# Editing a minibinder against a Bacillaceae flagellar brake protein

The starting design is a helical minibinder of 67 residues, which lays its third helix across a set of strands in the target, a flagellar brake protein from Bacillaceae. All structures and binding effects here come from computation rather than measurement.

Target sequence: MIRIQRREYVRVDTTLDVAVHPLENEFLPFSAVTADISAGGAAILIPNSTQLSQDQELVIWFSLPFQDENIDYIKVEAKILRLIPAENVRFYKVPLQFKNIDELTRQKLIRFCFQQQIQMRRKGLMAE

Starting design: MSKKKKKMKKEFEKIFKELEKKADPEDKKILRKLYAQFRKALENGSSEEELERKLKVIIIFYRYVNQ

Folding the sequences together gives this model.
């Protein structure tokens, strides 16, 4: 749990489908899933066969399903912070920092994360 | 080829054709590479899980463009 100083944005543990694109055609796009997301970044699970590196820049395409069945689709530039072996050894858990995010996209992420947090509280009342 | 692989192939081709019509030249290049990679995976007998991961890329592209 992070208190006020460590994170500016709410971070939620939710699985979203994403497409991972190169910034400059270094590889063909591939799909992945998130482990968590906030308006400042995300962690994705990528196959360990992918040749990605710390500090490499990517473009991530997200699906943001809202509670009202609307889905926003966004794309965000991101930088790989590190590659961590996941529990499933075929995957890395890859924390990303979002870069150059426009205000509209950031507000969509803030709203999405807030709604997810509320939904988790309603569903997890016994397991909080 | 299994029924599920045939269904994924049809879906990929439908989405590819729709996207290619409207895509600018840079996006057309990417789409054609994705299609070629999907076709090669089919020919090489790749698993349904692998094919589904490739199909998902073009689906996300399609949904983004058509939102």
């Amino acid at each position: 749990m992070i208190r006020i100083q460590r994170r500016e944005y709410v971070r939620v543990d939710t699985t979203l489908d994403v497409a991972v694109h190169p910034l400059e055609n270094e590889f063909l796009p591939f799909s992945a899933v998130t482990a968590d997301i906030s308006a400042g970044g995300a962690a994705i699970l990528i196959p360990n066969s992918t040749q990605l590196s710390q500090d490499q820049e990517l473009v991530i395409w997200f699906s943001l399903p809202f509670q009202d069945e609307n889905i926003d689709y966004i794309k965000v530039e991101a930088k790989i912070l590190r590659l961590i072996p996941a529990e499933n050894v075929r995957f890395y858990k890859v924390p990303l920092q979002f870069k150059n995010i426009d205000e509209l996209t950031r507000q969509k992420l803030i709203r999405f994360c807030f709604q997810q947090q509320i939904q988790m509280r309603r569903k997890g009342l016994m397991a909080e | 080829m299994s029924k599920k692989k045939k269904k994924m192939k049809k879906e990929f081709e439908k989405i590819f054709k729709e996207l290619e019509k409207k895509a600018d030249p840079e996006d057309k290049k990417i789409l054609r590479k994705l299609y070629a990679q999907f076709r090669k995976a089919l020919e090489n007998g790749s698993s349904e899980e692998e094919l589904e991961r490739k199909l998902k890329v073009i689906i996300i592209f399609y949904r983004y463009v058509n939102q």

Along helix 3, the binder's V57, I60, F61 and Y64 cover a largely nonpolar surface that includes the target's A19, F30, W61 and Y73. Binder residues R53, K56 and Q67 add polar contacts, while K33 and Q37 on helix 2 rest against the target's loop residue L28. Each variant edits the incumbent, the best binder so far.

## 1. V57→H + Q67→W

V57 sits against target P29, F30 and S31. Q67, the binder's last residue, lies on target Y73 and hydrogen bonds to its backbone. Carrying both edits, the binder is predicted to bind worse than the incumbent.

No reliable pose emerges. Histidine may be too polar for its pocket, or tryptophan may forfeit the hydrogen bond.

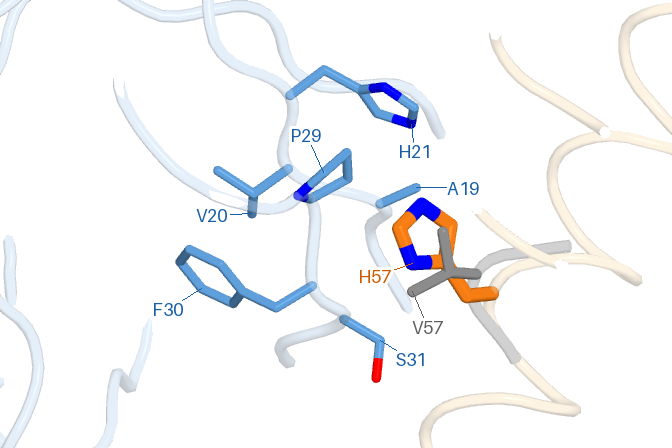
V57→H beside target A19, H21, P29, F30 and S31, with the old side chain gray, the new one orange and target residues blue. Here and below, any dashes link polar atoms that lie close in one sampled model; the text follows the consensus of the predictions, so the two can differ.

## 2. L34→W + K56→R + R63→I

L34 grazes target P29, K56 forms a salt bridge with target D17, and R63 rests on target Y73. For this variant, the modelled interface binds far worse.

Its placement is uncertain. Arginine keeps the charge at 56, so crowding by tryptophan or the change beside target Y73 may be responsible, though no edit is isolated.

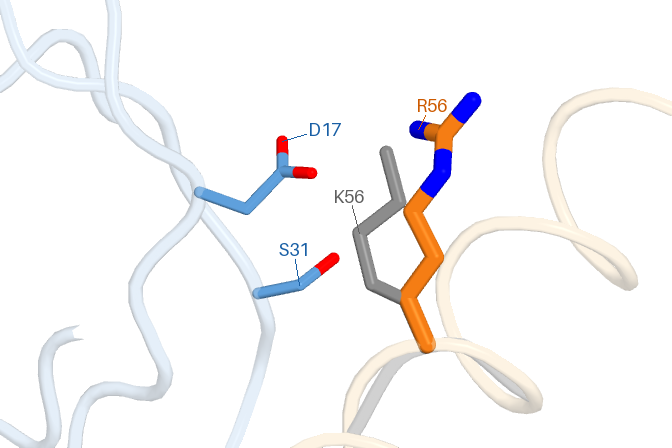
K56→R near target D17 and S31, with the variant laid onto the earlier pose.

## 3. R53→K + V57→I

R53 makes a backbone hydrogen bond with target S31, and V57 contacts target P29, F30 and S31. Evaluated with both edits, the binder is expected to bind more weakly than the incumbent.

Both substitutions are conservative, yet the binder finds no dependable position. Lysine may be an imperfect stand-in for arginine, but no contacts are available to confirm this.

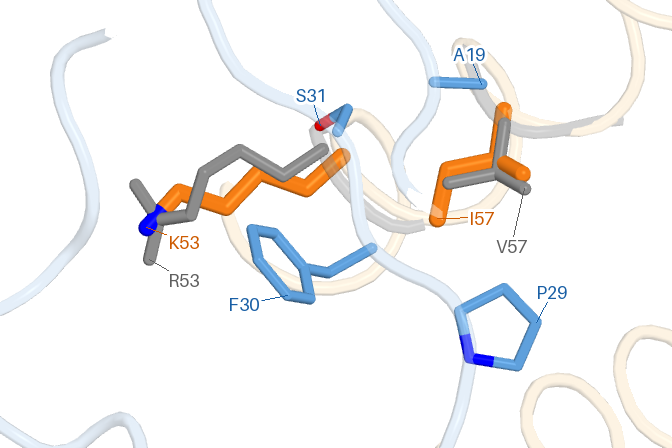
V57→I and R53→K beside target A19, P29, F30 and S31.

## 4. K56→R + I60→S + Q67→Y

K56 pairs with target D17, I60 covers target D17, V18, A19 and W61, and Q67 holds target Y73. With these edits, predicted binding falls far below the incumbent's.

The pose is unresolved. Serine is a likely contributor, since it puts a small polar group in the hydrophobic middle of the interface.

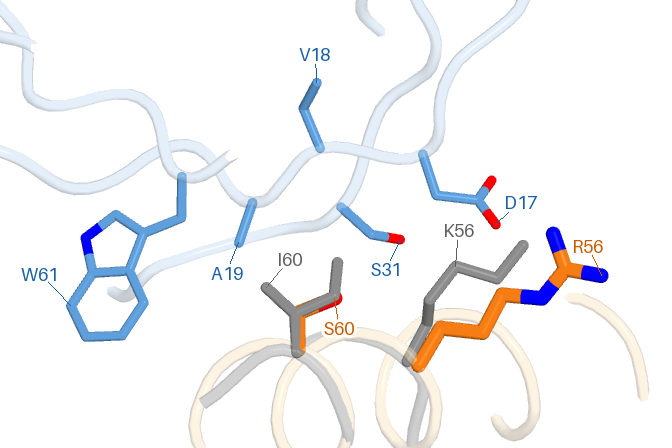
I60→S and K56→R near target D17, V18, A19, S31 and W61, overlaid on the earlier pose.

## 5. R63→L + Y64→N + Q67→E

All three original residues touch target Y73, and Y64 also spans target W61, I74 and K75. This variant's interface is computed to bind worse.

No trustworthy arrangement results. Asparagine probably cannot replace the broad surface of a tyrosine ring, and glutamate lacks the amide hydrogens that glutamine can offer a backbone.

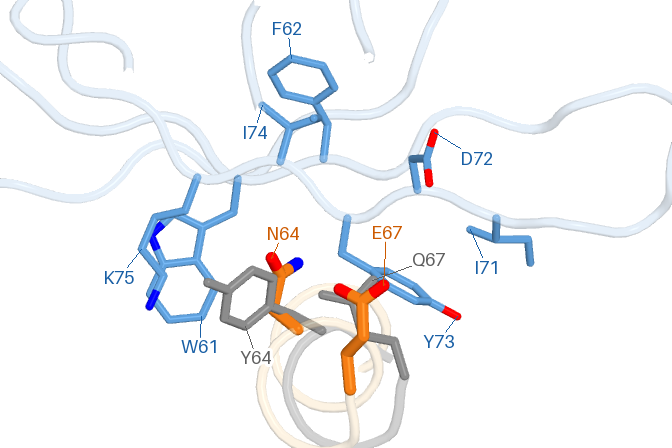
Y64→N and Q67→E near target W61, Y73, I74 and K75.

## 6. Q37→I + Y64→R

Q37 leans on target L28, while Y64 lies across target W61, Y73, I74 and K75. Once evaluated, this binder shows weaker predicted binding than the incumbent.

Its position is again unclear. Arginine removes the ring and could bring positive charge close to target K75, although the edit at 37 may also matter.

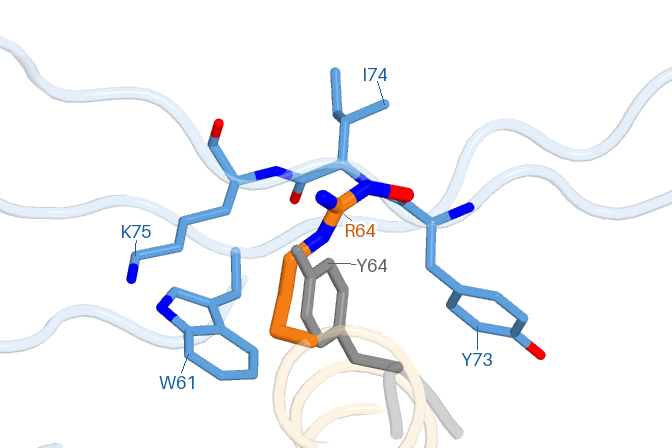
Y64→R beside target W61, Y73, I74 and K75.

## 7. I60→V

I60 fills the space over target D17, V18, A19 and W61. Carrying valine there, the binder is expected to bind worse than the incumbent.

The model cannot place it with confidence. Valine is only one carbon smaller, which suggests that this site needs reach as well as hydrophobicity.

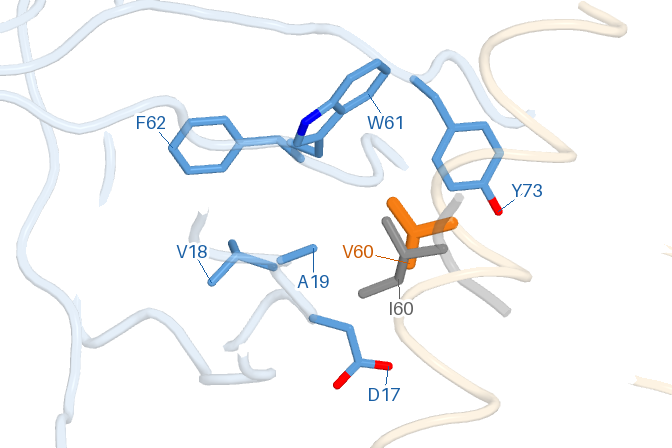
I60→V among target D17, V18, A19, W61, F62 and Y73.

## 8. F61→M

The binder's F61 rests against the target's W61. For the F61→M variant, the interface is predicted to bind better, and it becomes the incumbent.

Methionine keeps that contact. On helix 2, D27 now touches target W61 and forms a salt bridge with target K75, and I30 reaches target H21, while V57 loses target P29. A slimmer, more flexible side chain plausibly lets helix 2 settle closer.

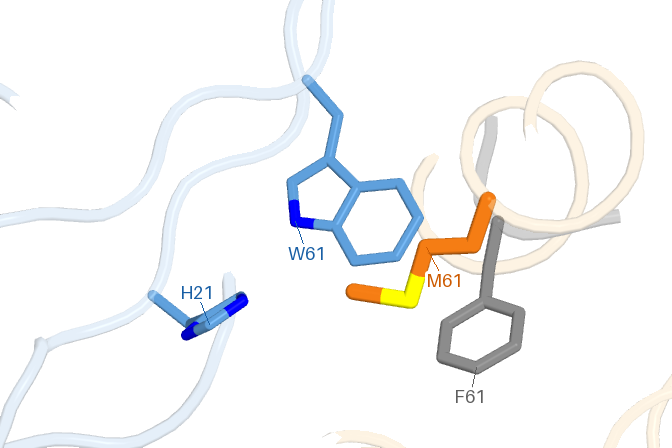
F61→M beside target H21 and W61.

## 9. K56→M + V57→I + I60→L

In the incumbent, K56 touches target S31 and pairs with target D17, V57 meets target F30 and S31, and I60 covers target D17, V18, A19 and W61. Evaluated together, the edits give stronger predicted binding, and all three carry forward.

M56 keeps the packing without the salt bridge. I57 spreads over target A19, H21, P29 and F30, L60 shifts to target W61, F62 and Y73, and M61 gains target H21. The recent D27 and I30 contacts disappear. Better nonpolar packing probably outweighs these losses. V57→I was also part of variant 3, so its value may depend on the accompanying edits.

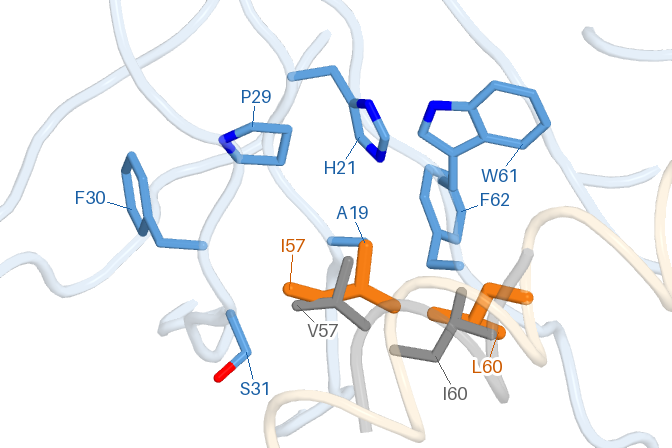
I60→L and V57→I among target A19, H21, P29, F30, S31, W61 and F62.

## 10. R53→M

R53 now only brushes target S31. Carrying R53→M, the binder is modelled to bind far worse than the incumbent.

M53 makes a backbone hydrogen bond with target S31, and L60 gains target V18 and A19, so the contacts do not explain the drop. Lysine also fared poorly here, in variant 3, hinting that arginine supplies something beyond charge.

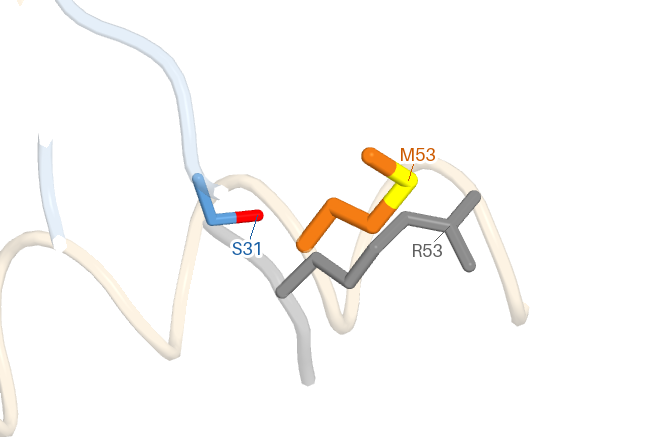
R53→M beside target S31.

## 11. Q37→K + L60→R

Q37 contacts target L28, and L60 nestles against target W61, F62 and Y73. The interface of this variant is expected to bind far worse.

No convincing pose forms. Burying arginine's charge among aromatic rings is probably costly, and lysine adds another charge next to a target leucine.

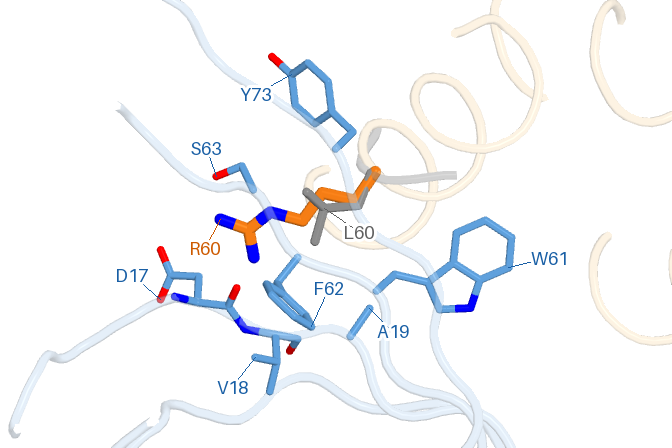
L60→R near target V18, A19, W61, F62 and Y73, superposed on the earlier pose.

## 12. Q37→F + R63→G

Q37 lies against target L28 and R63 against target Y73. Evaluated with this pair, the binder is computed to bind more strongly and replaces the incumbent.

F37 stays on target L28, while G63 makes only glancing contact with target Y73. L34 gains target L28, I30 gains target P29, and R53 recovers its backbone hydrogen bond with target S31. The phenyl ring may anchor helix 2 on the target loop, though its effect cannot be separated from that of removing R63.

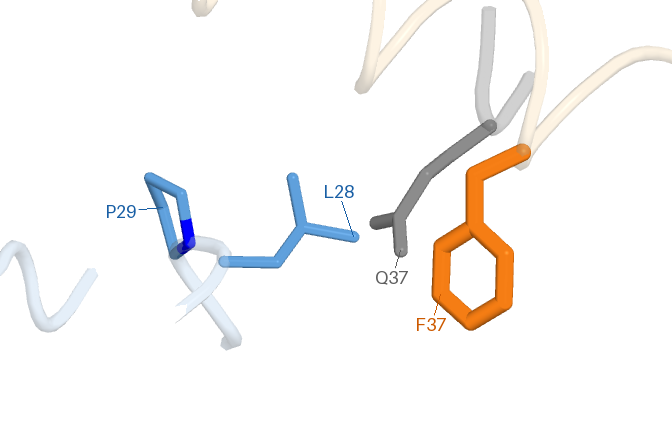
Q37→F beside target L28 and P29.

## 13. R32→E + F37→L + L60→V

R32 has no lasting target contact, F37 covers target L28, and L60 now spans target V18, A19, W61, F62 and Y73. Carrying these edits, the binder is predicted to bind far worse than the incumbent.

The pose is unreliable. Valine probably underfills the central site, as in variant 7, and the lost ring or reversed charge could add to the cost.

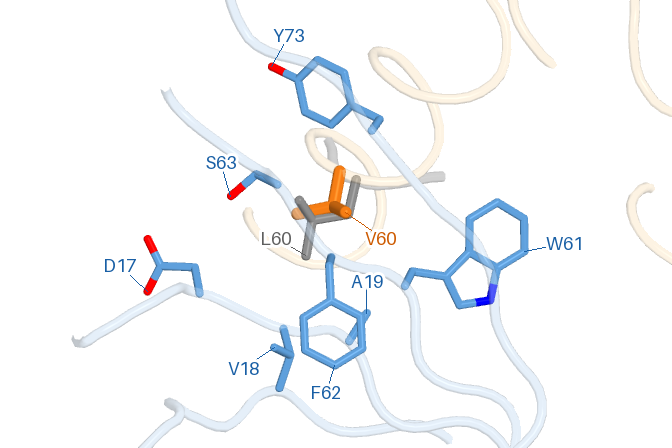
L60→V among target V18, A19, W61, F62 and Y73.

## 14. L34→Y + M56→K + M61→A

L34 touches target L28 and P29, M56 target D17, and M61 target H21 and W61. For this variant, the computed interface binds worse.

K56 restores the salt bridge with target D17, but Y34 only skims target P29 and A61 keeps only target W61. Also lost are the hydrogen bonds from E26 to target N25 and from R53 to target S31, and I30's contact with target P29. The charge pair apparently cannot make up for the looser fit.

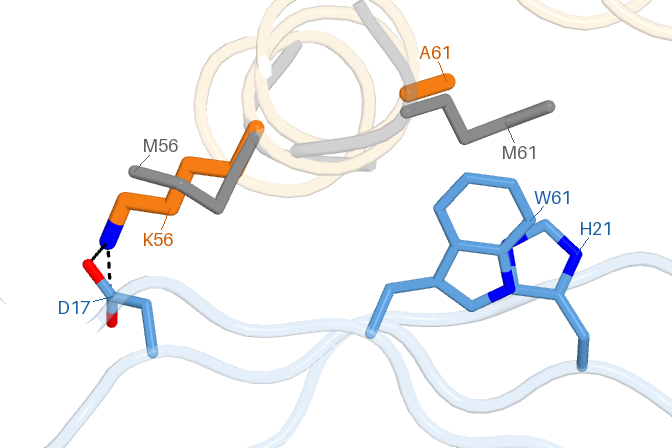
M61→A and M56→K near target D17, H21 and W61.

## 15. F37→L + L60→Y + Y64→Q

F37 rests on target L28, while L60 and Y64 flank target W61 and Y73. Evaluated with all three edits, the binder has far weaker predicted binding than the incumbent.

It has no well-defined placement. Tyrosine may overfill the site at 60, while the other edits strip rings from positions that packed against the target.

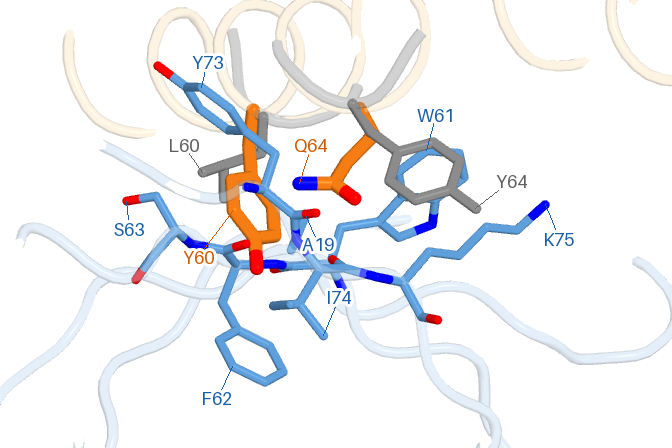
L60→Y and Y64→Q near target A19, W61, F62, Y73 and K75, laid onto the earlier pose.

## 16. F37→V + R53→H + L60→F

F37 contacts target L28, R53 hydrogen bonds with target S31, and L60 occupies the patch around target A19 and W61. So edited, the binder is expected to bind far worse than the incumbent.

The docking remains uncertain. Phenylalanine is hydrophobic but may be the wrong shape for this patch, and losing R53 or F37 could also account for the drop.

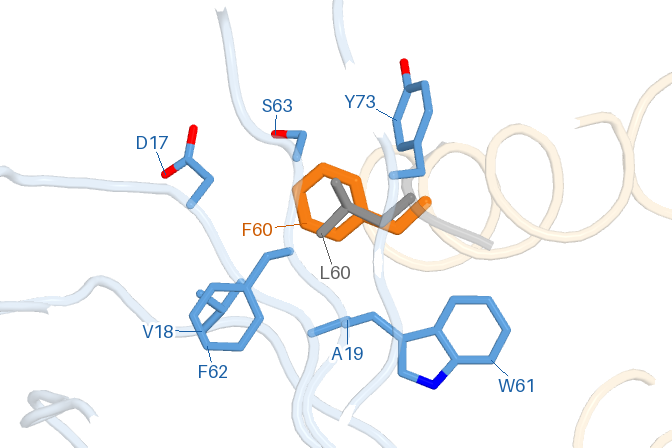
L60→F among target V18, A19, W61, F62 and Y73.

## 17. I15→K + A36→P + I58→V

These residues lie in helices 1, 2 and 3 respectively, and none consistently touches the target. For this variant, the interface is predicted to bind better, and the edits are kept.

The new side chains also stay clear of the target. D27 regains target W61 and its salt bridge with target K75, and I30 regains target H21. L34 lets go of target L28 and P29, and E26 loses its hydrogen bond to target N25. The effect is presumably indirect: proline may bend helix 2, or the other edits may change how the helices pack.

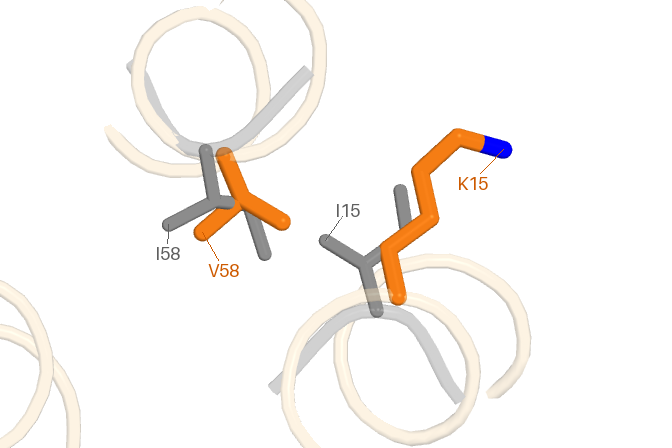
I15→K and I58→V, with no target residue close enough to be drawn.

## The best design and what the target favors

Variant 17 is the best overall, with a confidently modelled interface and far better predicted binding than the start. It carries I15→K + A36→P + Q37→F + K56→M + V57→I + I58→V + I60→L + F61→M + R63→G.

Final design: MSKKKKKMKKEFEKKFKELEKKADPEDKKILRKLYPFFRKALENGSSEEELERKLMIVILMYGYVNQ

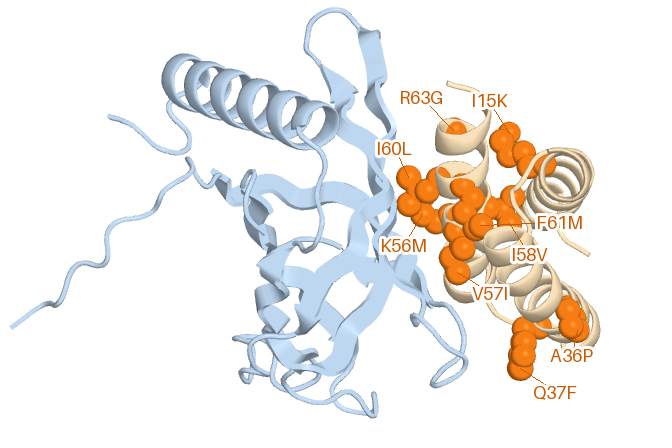
The final complex, with the target pale blue, the binder pale orange and side chains that differ from the start as orange spheres.

The predictions favor a nonpolar stripe along helix 3, centered on a medium-sized aliphatic residue at 60. Leucine there covers target V18, A19, W61 and F62. Around it, they favor isoleucine at 57 over target A19, P29 and F30, flexible methionine at 61 against target W61, and tyrosine at 64 across target W61, Y73, I74 and K75. Methionine serves at 56 without a salt bridge, and 63 tolerates glycine.

At the edges, the models favor keeping R53 near target S31 and Q67 on the backbone of target Y73. Helix 2 contributes an aromatic F37 on target L28, I30 on target H21 and P29, K33 on target N25, and an acidic D27 paired with target K75.

The predictions disfavor smaller, charged or aromatic residues at 60, replacements for R53, polar substitutes for Y64, and bulky rings at 34. Many of these preferences rest on combined edits. The firmest, each tested alone, are methionine over phenylalanine at 61, arginine over methionine at 53, and more reach than valine offers at 60.